Reading the interface between an antibody and a KTSC domain

The surface covered here belongs to a KTSC domain-containing protein from Pandoraea, and it combines strands, their adjoining loops and one face of a helix. The binder is an antibody Fv. Every structure and effect described comes from computer prediction, and none has been confirmed by experiment.

Target sequence: MYRFSNSLVERPHDRSLFNADTFEILRFNETGYRLISEFRNTHFSLDDFLPVARLHFPNEDQARAFFLRCLKHHVFHLSAETSVPAGANP

Starting antibody: VH: QVQLVQSEAEVKKPGSSVKVSCKASGGSFSKHIISWVRQAPGQGLEWMGGISPIYGTTNYAQKFQGRVTITADKSTSTAYMELSSLRSEDTAVYYCARDNAIIIDGFGVPFHYWGQGTLVTVSS VL: DIQMTQSPSSLSASVGDRVTITCRASQSISNDLNWYQQKPGKAPKLLIYAADSLQSGVPSRFSGSGSGTDFTLTISSLQPEDFATYYCQQDHSDPWTFGQGTKVEIK

Predicted structure:
């Protein structure tokens, strides 16, 4: 199961996230920012992510590449929690 | 303090190539896009291309496709721009520039940091 | 390619004047618009990013506004150090294009 890293502070005006642990700013396209926002405050698998990401990317390979970049830059991280269901977004 | 220090000015003959360096200090190198922008004398700014060093991916303006090669050496925190088949119209100041953010998708960034510029003069 | 058109190409103003420079994109770029200042012999300097966000260390007399296709850079009270050329630049879609520049000169 994956989730947003807890250290991220959202900066919607420029579609970026600030990582308070690393002091890095992570910036997205409009569609990429919208996509990651759908998973805010949730626990999700890759199987949960890919169908939603396919709405924003033309093929699965590009959706997977985006997901991997989010892992690499600590937007998402692998959580040991597999029993906590994804919450409804407000 | 991110600093970008570029190589010295060069005088080149038409038909030759030039390779301009841009050494970064004061922060992480590999996670940021390094872009190249040029300015001919008395003219405006023109984006040439950029590189994401961590992925080794490049993006070139179509105008320069086939003549420009942008590379990065993570071990020395240095980016390079090589322009081949030089013409007199390529006489310009060449700048490297980078963002203050890691780009997750796309190559579009504000240019927060700029090198001092490298004048390349192409003359017979 | 997204064309960026600045108006005016040049202007003359006095210290203390309010100066307004406009930038028009040939298609919508949302808020993906940056403003730079360049003095002769120097590299450009980022003033405004994301249309209206002031870069750290830039004086508050500079402000940006707009979204979509029409954008404005405003200098509320022109200072001697503000005589320069100003460029807008879109970072929405490659190639990342610049406006042709607006030269602000002493009247």
């Amino acid at each position: 199961m994956y989730r947003f890293s807890n250290s991220l502070v959202e900066r919607p005006h420029d579609r970026s996230l600030f990582n308070a642990d690393t002091f890095e700013i992570l910036r997205f396209n409009e569609t990429g920012y919208r996509l990651i926002s759908e998973f805010r405050n949730t626990h999700f698998s890759l199987d949960d992510f890919l169908p939603v990401a396919r709405l924003h990317f033309p093929n699965e390979d590009q959706a997977r590449a985006f997901f991997l970049r989010c892992l690499k830059h600590h937007v998402f991280h692998l959580s040991a929690e597999t029993s906590v269901p994804a919450g409804a977004n407000p | 303090q991110v600093q970008l220090v570029q190589s010295e000015a060069e005088v080149k003959k038409p038909g030759s190539s030039v390779k301009v360096s841009c050494k970064a200090s004061g922060g992480s190198f590999s996670k940021h896009i390094i872009s190249w922008v040029r300015q001919a004398p008395g003219q405006g700014l023109e984006w040439m291309g950029g590189i994401s060093p961590i992925y080794g991916t490049t993006n070139y303006a179509q105008k320069f496709q086939g003549r420009v090669t942008i590379t990065a050496d993570k071990s020395t925190s240095t980016a390079y721009m090589e322009l081949s088949s030089l013409r007199s119209e390529d006489t310009a100041v060449y700048y490297c520039a980078r963002d203050n953010a890691i780009i997750i998708d796309g190559f579009g960034v504000p240019f927060h940091y700029w090198g001092q510029g490298t004048l390349v003069t192409v003359s017979s | 390619d997204i064309q960026m058109t600045q108006s005016p190409s040049s202007l003359s103003a006095s210290v203390g004047d309010r100066v307004t420079i406009t930038c028009r994109a040939s298609q919508s770029i949302s808020n993906d618009l940056n403003w730079y200042q360049q003095k002769p012999g120097k590299a450009p300097k980022l003033l405004i990013y994301a249309a209206d966000s002031l870069q750290s260390g830039v004086p508050s007399r500079f402000s940006g506004s707009g979204s979509g296709t029409d954008f404005t850079l405003t200098i509320s009270s022109l200072q001697p150090e503000d005589f320069a050329t100003y460029y807008c630049q879109q970072d929405h879609s490659d190639p990342w294009t610049f406006g042709q520049g607006t030269k602000v000169e002493i009247k």

Residues are numbered sequentially along each chain, without an antibody numbering scheme. At the start, the heavy-chain CDR-H3 loop runs along the target strand from E24 to F28, and CDR-H2 meets the target helix at R69, K72 and H73. The light chain covers target R11 to R15. Each variant is compared with the parent, meaning the best design so far.

Problem: What does heavy-chain P110E, in CDR-H3, do to the starting design?

Solution: The predicted effect is large and negative. P110 packs against target R27, so glutamate might seem a natural partner, but the variant has no reliable docked structure. One possibility is that the acid is unwelcome near target D14. The parent stays.

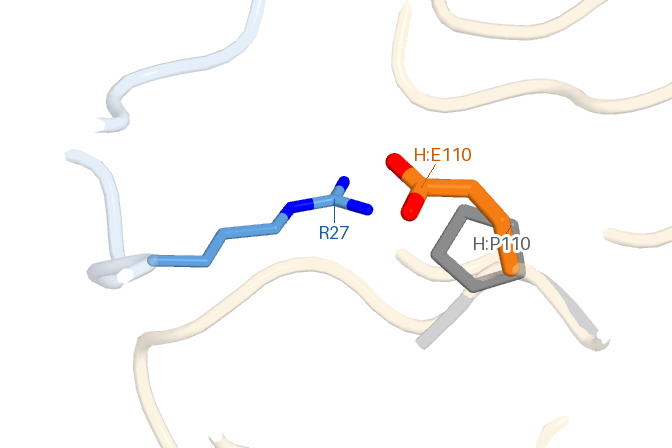
Heavy-chain P110E is overlaid on the parent's pose beside target R27, with the old side chain gray, the new one orange and target residues blue. Throughout, dashed lines are the polar contacts of just the one model drawn; only those that persist from model to model count as bonds in the text.

Problem: How does heavy-chain D105G, in the same loop, fare?

Solution: It has a strongly negative predicted effect and is dropped. D105 rests against target F28, N29 and F66 and hydrogen-bonds to the N29 backbone. With glycine, no convincing complex emerges, perhaps because removing the side chain both sacrifices contacts and loosens the loop.

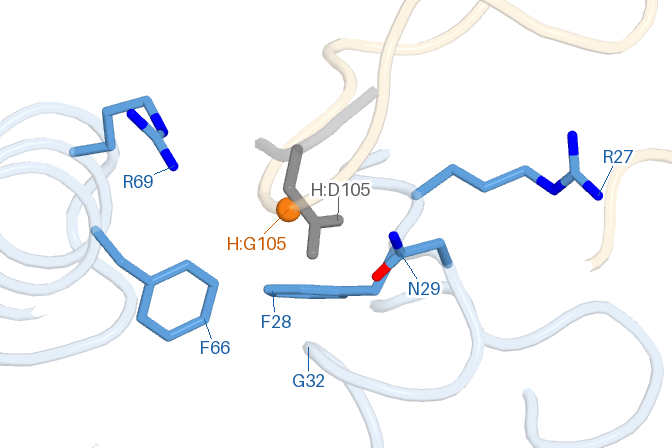
Heavy-chain D105G is shown with target F28, N29 and F66.

Problem: What follows from the neighboring heavy-chain mutation I104E?

Solution: Here too the predicted effect is strongly negative. I104 nestles among target L26, F28, F66 and H73, while its backbone bonds to R27 and R69. The variant cannot be placed with confidence, probably because a charge suits this largely hydrophobic pocket poorly. The starting design remains the parent.

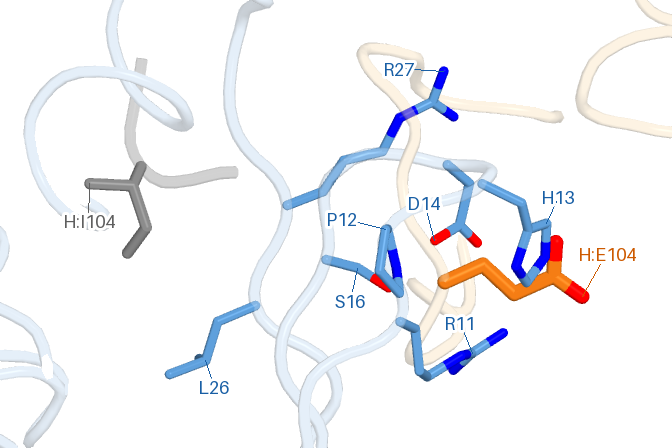
Heavy-chain I104E is overlaid on the parent's pose, with target H13, D14, L26 and R27 among the residues drawn.

Problem: What happens when heavy-chain H32Y, in CDR-H1, is combined with heavy-chain D105S?

Solution: The predicted effect is large and positive, and both mutations enter the parent. Neither histidine nor tyrosine at 32 holds a steady target contact. S105 gives up packing on target F28 and N29, but keeps F66 and the bond to the N29 backbone. It adds a backbone-to-backbone hydrogen bond with N29 and a bond to that residue's side chain. Meanwhile, light-chain contacts with target R11, H13 and D14 are lost. A small hydroxyl side chain plausibly fits well beside N29, though the gain cannot be assigned to either mutation alone.

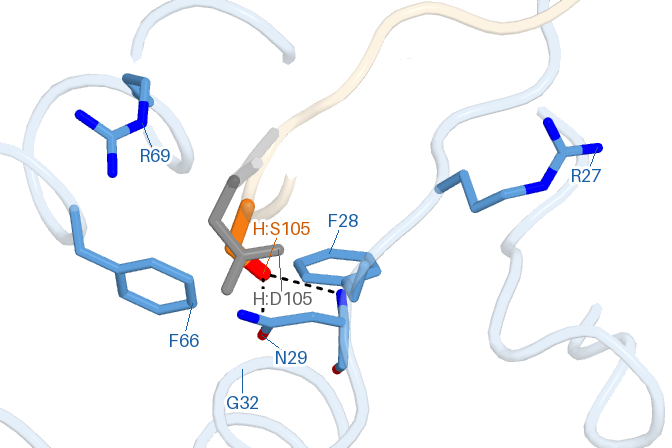
Heavy-chain D105S is shown with target F28, N29 and F66.

Problem: How does this parent respond to heavy-chain N100Y in CDR-H3?

Solution: The predicted effect is negative, so asparagine stays. N100 only grazes target I25 and R27. Tyrosine packs against I25, and heavy-chain P110 settles onto R27. These added contacts do not explain the decline.

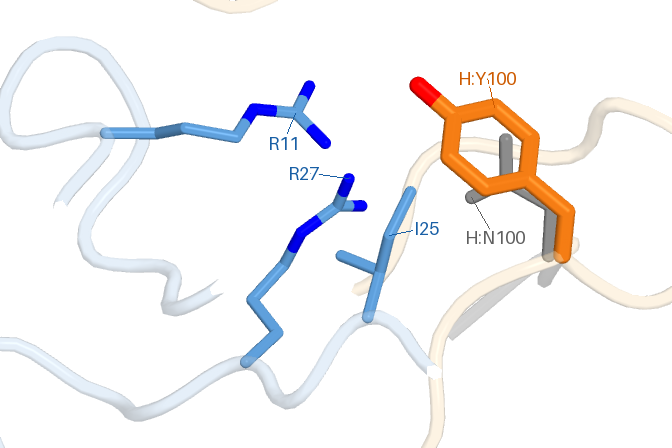
Heavy-chain N100Y is shown with target R11, I25 and R27.

Problem: What comes of pairing heavy-chain Y55Q, in CDR-H2, with heavy-chain A101M?

Solution: A large negative effect is predicted, and neither is kept. Y55 lies against target R69 and hydrogen-bonds to H73, whereas glutamine merely brushes R69. M101 touches target I25 and R27, as alanine does. The salt bridge to R27 passes from heavy-chain D99 to light-chain D91. Losing the tyrosine's hold on the helix is a plausible cost, but methionine may contribute too.

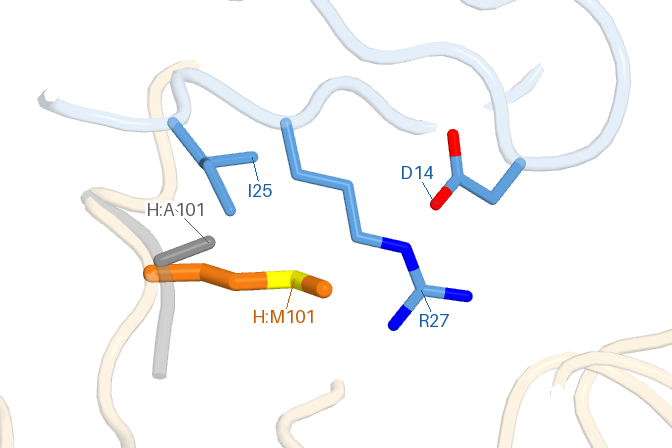
Heavy-chain A101M is shown with target D14, I25 and R27.

Problem: And if heavy-chain Y55F is paired with heavy-chain I103Y?

Solution: This pair has a negative predicted effect, leaving the parent unchanged. F55 still packs on target R69 but lacks the hydroxyl that bonds to H73. Y103 keeps isoleucine's packing on target R27 and adds a hydrogen bond to it, while light-chain Y49 and S53 regain bonds to target R11 and H13. The missing H73 bond is common to both variants at 55, which suggests it matters, although neither isolates it.

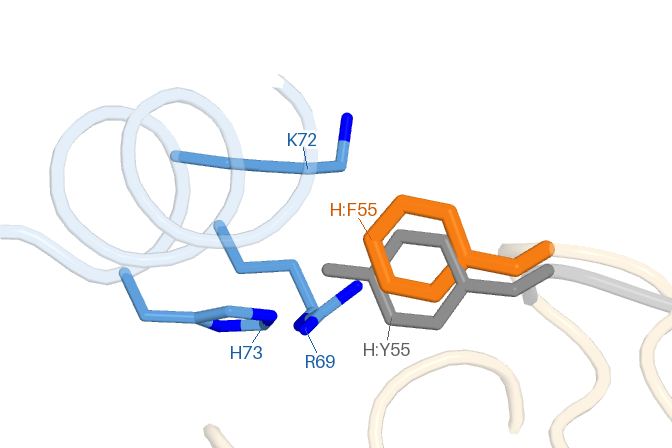
Heavy-chain Y55F is shown with target R69, K72 and H73.

Problem: What does heavy-chain A101P do by itself?

Solution: Its predicted effect is strongly negative, and alanine is retained. A101 sits against target I25 and R27, but the proline variant finds no dependable binding position. Proline restricts the backbone and may distort the loop just where it joins the target strand.

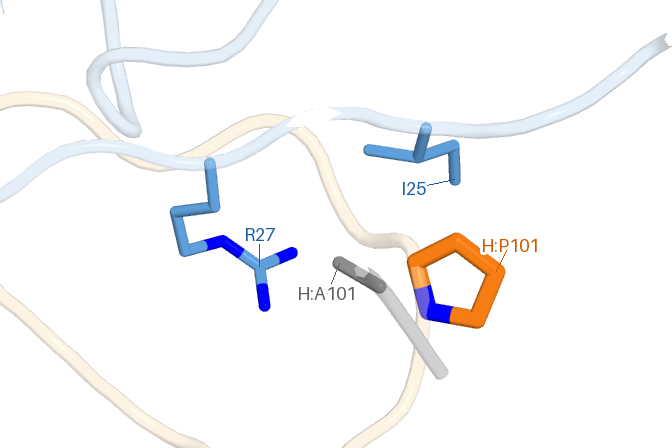
Heavy-chain A101P is overlaid on the parent's pose with target I25 and R27.

Problem: One residue along, what is the result of heavy-chain I102L?

Solution: The predicted effect is negative and large, so the variant is set aside. I102 packs against target E24, L26 and H73, and its backbone pairs with I25 and R27 like an extra strand. Leucine yields no trustworthy complex despite its equal size. Isoleucine branches nearer the backbone and favors an extended conformation, which may be what this position needs.

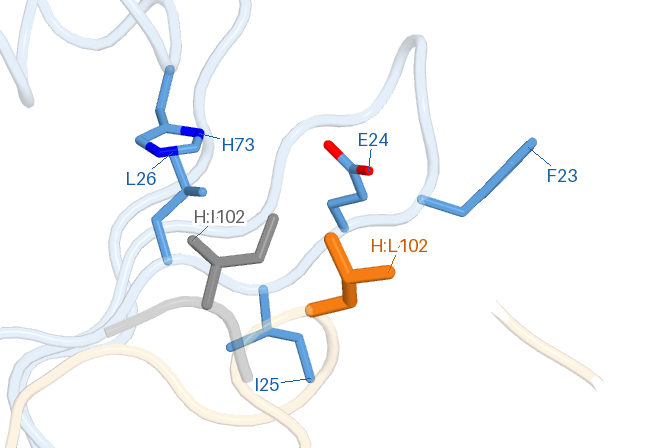
Heavy-chain I102L is overlaid on the parent's pose with target E24, I25, L26 and H73.

Problem: How does heavy-chain G106N, further along CDR-H3, turn out?

Solution: The prediction is a large negative effect, and glycine stays. Both residues make only glancing contact with target N29, but in the variant heavy-chain S105 loses its backbone-to-backbone bond there. Glycine may allow a bend that holds its neighbor in place.

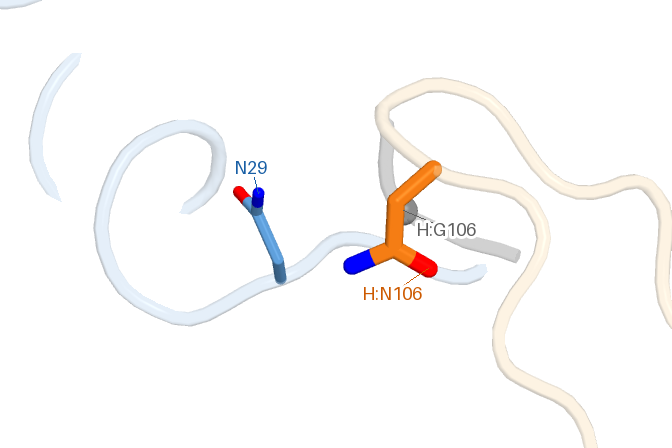
Heavy-chain G106N is shown with target N29.

Problem: What does heavy-chain P110R bring?

Solution: The predicted effect is positive, and this variant becomes the parent. By now P110 hardly reaches target R27. Arginine packs against R27 and forms a salt bridge with target D14. The backbone of heavy-chain G108 also bonds to R27, and light-chain Y49 bonds to target R11. The gains apparently outweigh having like charges close together, and an acidic partner at D14 fits the earlier result with glutamate.

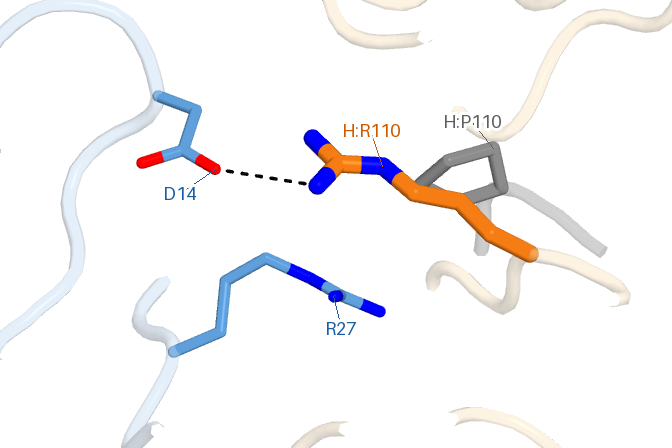
Heavy-chain P110R is shown with target D14 and R27.

Problem: What happens with heavy-chain A101L and I102P together?

Solution: Their predicted effect is strongly negative, and both are discarded. The parent packs on target E24 through R27 here, while the variant has no credible docked arrangement. Proline at 102 lacks the backbone NH used in strand pairing, a likely problem, though leucine's share cannot be separated out.

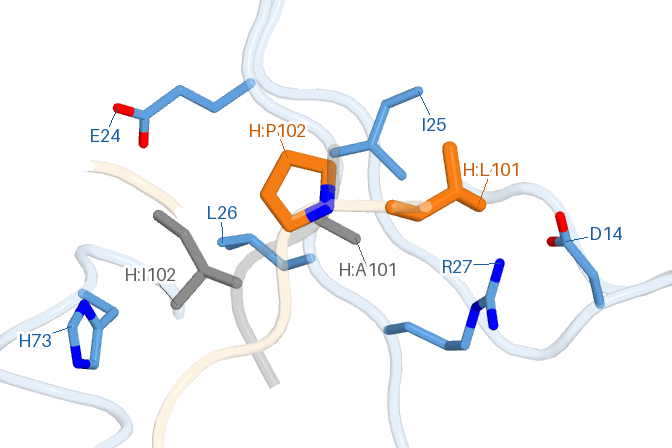
Heavy-chain A101L and I102P are shown with target E24, I25, L26, R27 and H73.

Problem: How does heavy-chain I104E behave in the current parent?

Solution: Again a large negative effect is predicted, so isoleucine remains. This time a complex is modelled, in which glutamate packs on target R69 and forms a salt bridge with it. However, the contacts with target L26, F28, F66 and H73 disappear, as do the backbone bonds at 104. Heavy-chain S105 loses its bonds to the target N29 backbone, and heavy-chain Y55 loses its bond to H73. The salt bridge and new packing by heavy-chain F107 on F28 and N29 seem poor compensation for the vacated pocket.

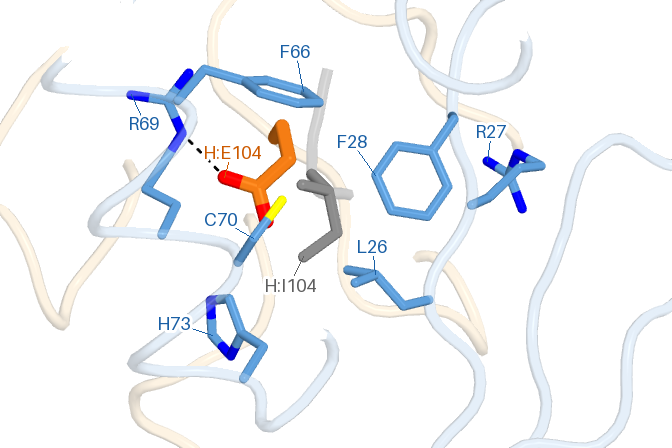
Heavy-chain I104E is shown with target L26, F28, F66, R69 and H73.

Problem: What does light-chain Q55E, in CDR-L2, change?

Solution: The predicted effect is essentially neutral, and the parent is kept. Neither residue contacts the target steadily, so the new charge presumably has little to act on.

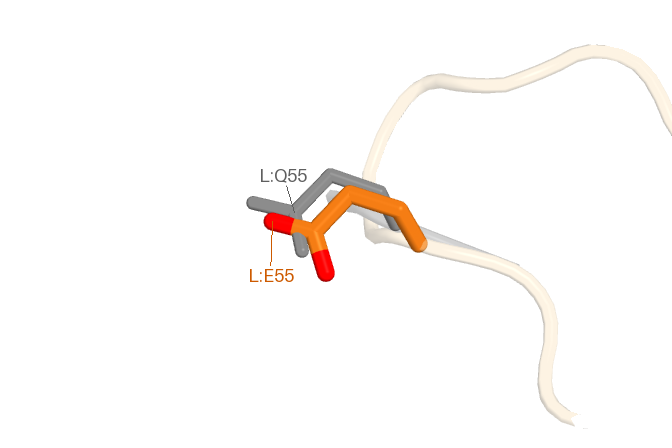
Light-chain Q55E is shown with no target residue near enough to draw.

Problem: What about light-chain W96P, in CDR-L3?

Solution: It has a positive predicted effect and joins the parent. Neither tryptophan nor proline makes a lasting target contact, so contacts leave the gain unexplained. This position typically lies where the antibody chains meet, making an indirect influence on CDR-H3 conceivable.

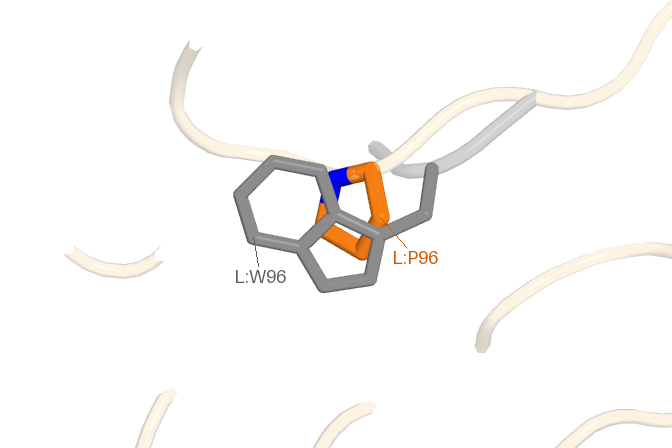
Light-chain W96P is shown with no target residue within drawing range.

Problem: How does heavy-chain I104Y compare with this parent?

Solution: The predicted effect is strongly negative, and the mutation is not adopted. Tyrosine preserves the backbone bonds to target R27 and R69 and packs on F28, F66 and R69, but loses L26 and H73. Heavy-chain S105 also lets go of target F66 and the N29 backbone. The ring is probably too bulky for the pocket and displaces its neighbor.

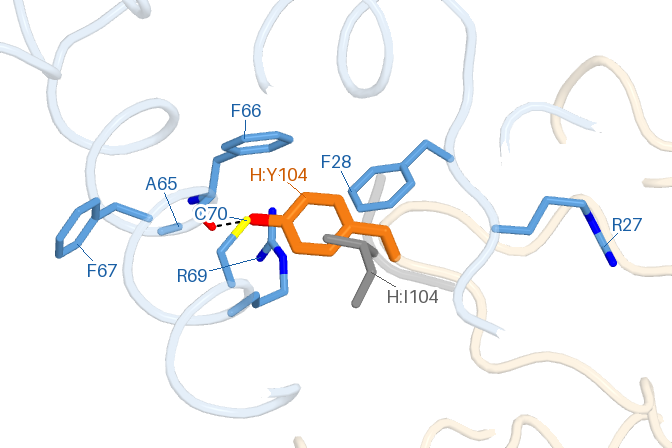
Heavy-chain I104Y is shown with target R27, F28, F66 and R69.

The best design overall carries heavy-chain H32Y, D105S and P110R with light-chain W96P. Its interface is modelled with confidence, and it is predicted to be far better than the start.

Final antibody: VH: QVQLVQSEAEVKKPGSSVKVSCKASGGSFSKYIISWVRQAPGQGLEWMGGISPIYGTTNYAQKFQGRVTITADKSTSTAYMELSSLRSEDTAVYYCARDNAIIISGFGVRFHYWGQGTLVTVSS VL: DIQMTQSPSSLSASVGDRVTITCRASQSISNDLNWYQQKPGKAPKLLIYAADSLQSGVPSRFSGSGSGTDFTLTISSLQPEDFATYYCQQDHSDPPTFGQGTKVEIK

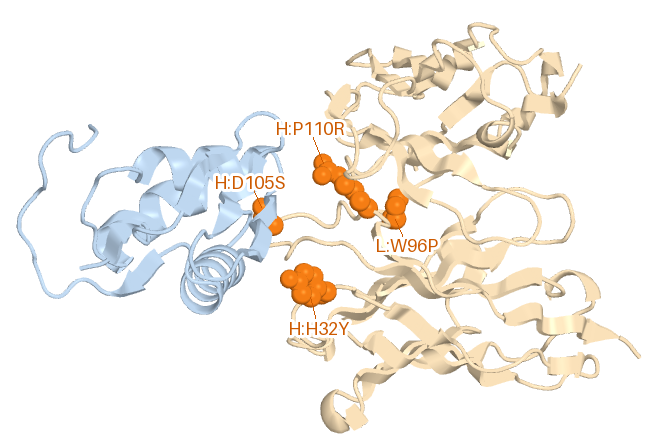
The whole final complex is shown with the target pale blue, the binder pale orange and the side chains that differ from the start as orange spheres.

The predictions favor a binder whose CDR-H3 pairs with the target strand from I25 to N29. Heavy-chain 102 and 104 do best with isoleucine, the latter filling the pocket of target L26, F28, F66 and H73. Around them, the favored heavy-chain residues are a small alanine at 101, serine at 105 (tested only alongside H32Y) and glycine at 106. Toward the edges, heavy-chain Y55 offers a ring and hydroxyl to the target helix, and heavy-chain R110 offers a positive charge to target D14. Salt bridges also join heavy-chain K31 to target E24, heavy-chain D99 to target R27 and light-chain D32 to target R15, though these binder positions are untested. Proline is favored at light-chain 96, for reasons that remain unclear.

Within the heavy chain, the predictions argue against an acid at 104 or 110, an aromatic ring at 100 or 104, proline in the strand-pairing stretch, leucine at 102, glycine at 105 and asparagine at 106. New contacts appear to be worth little when they cost the backbone bonds or the pocket packing.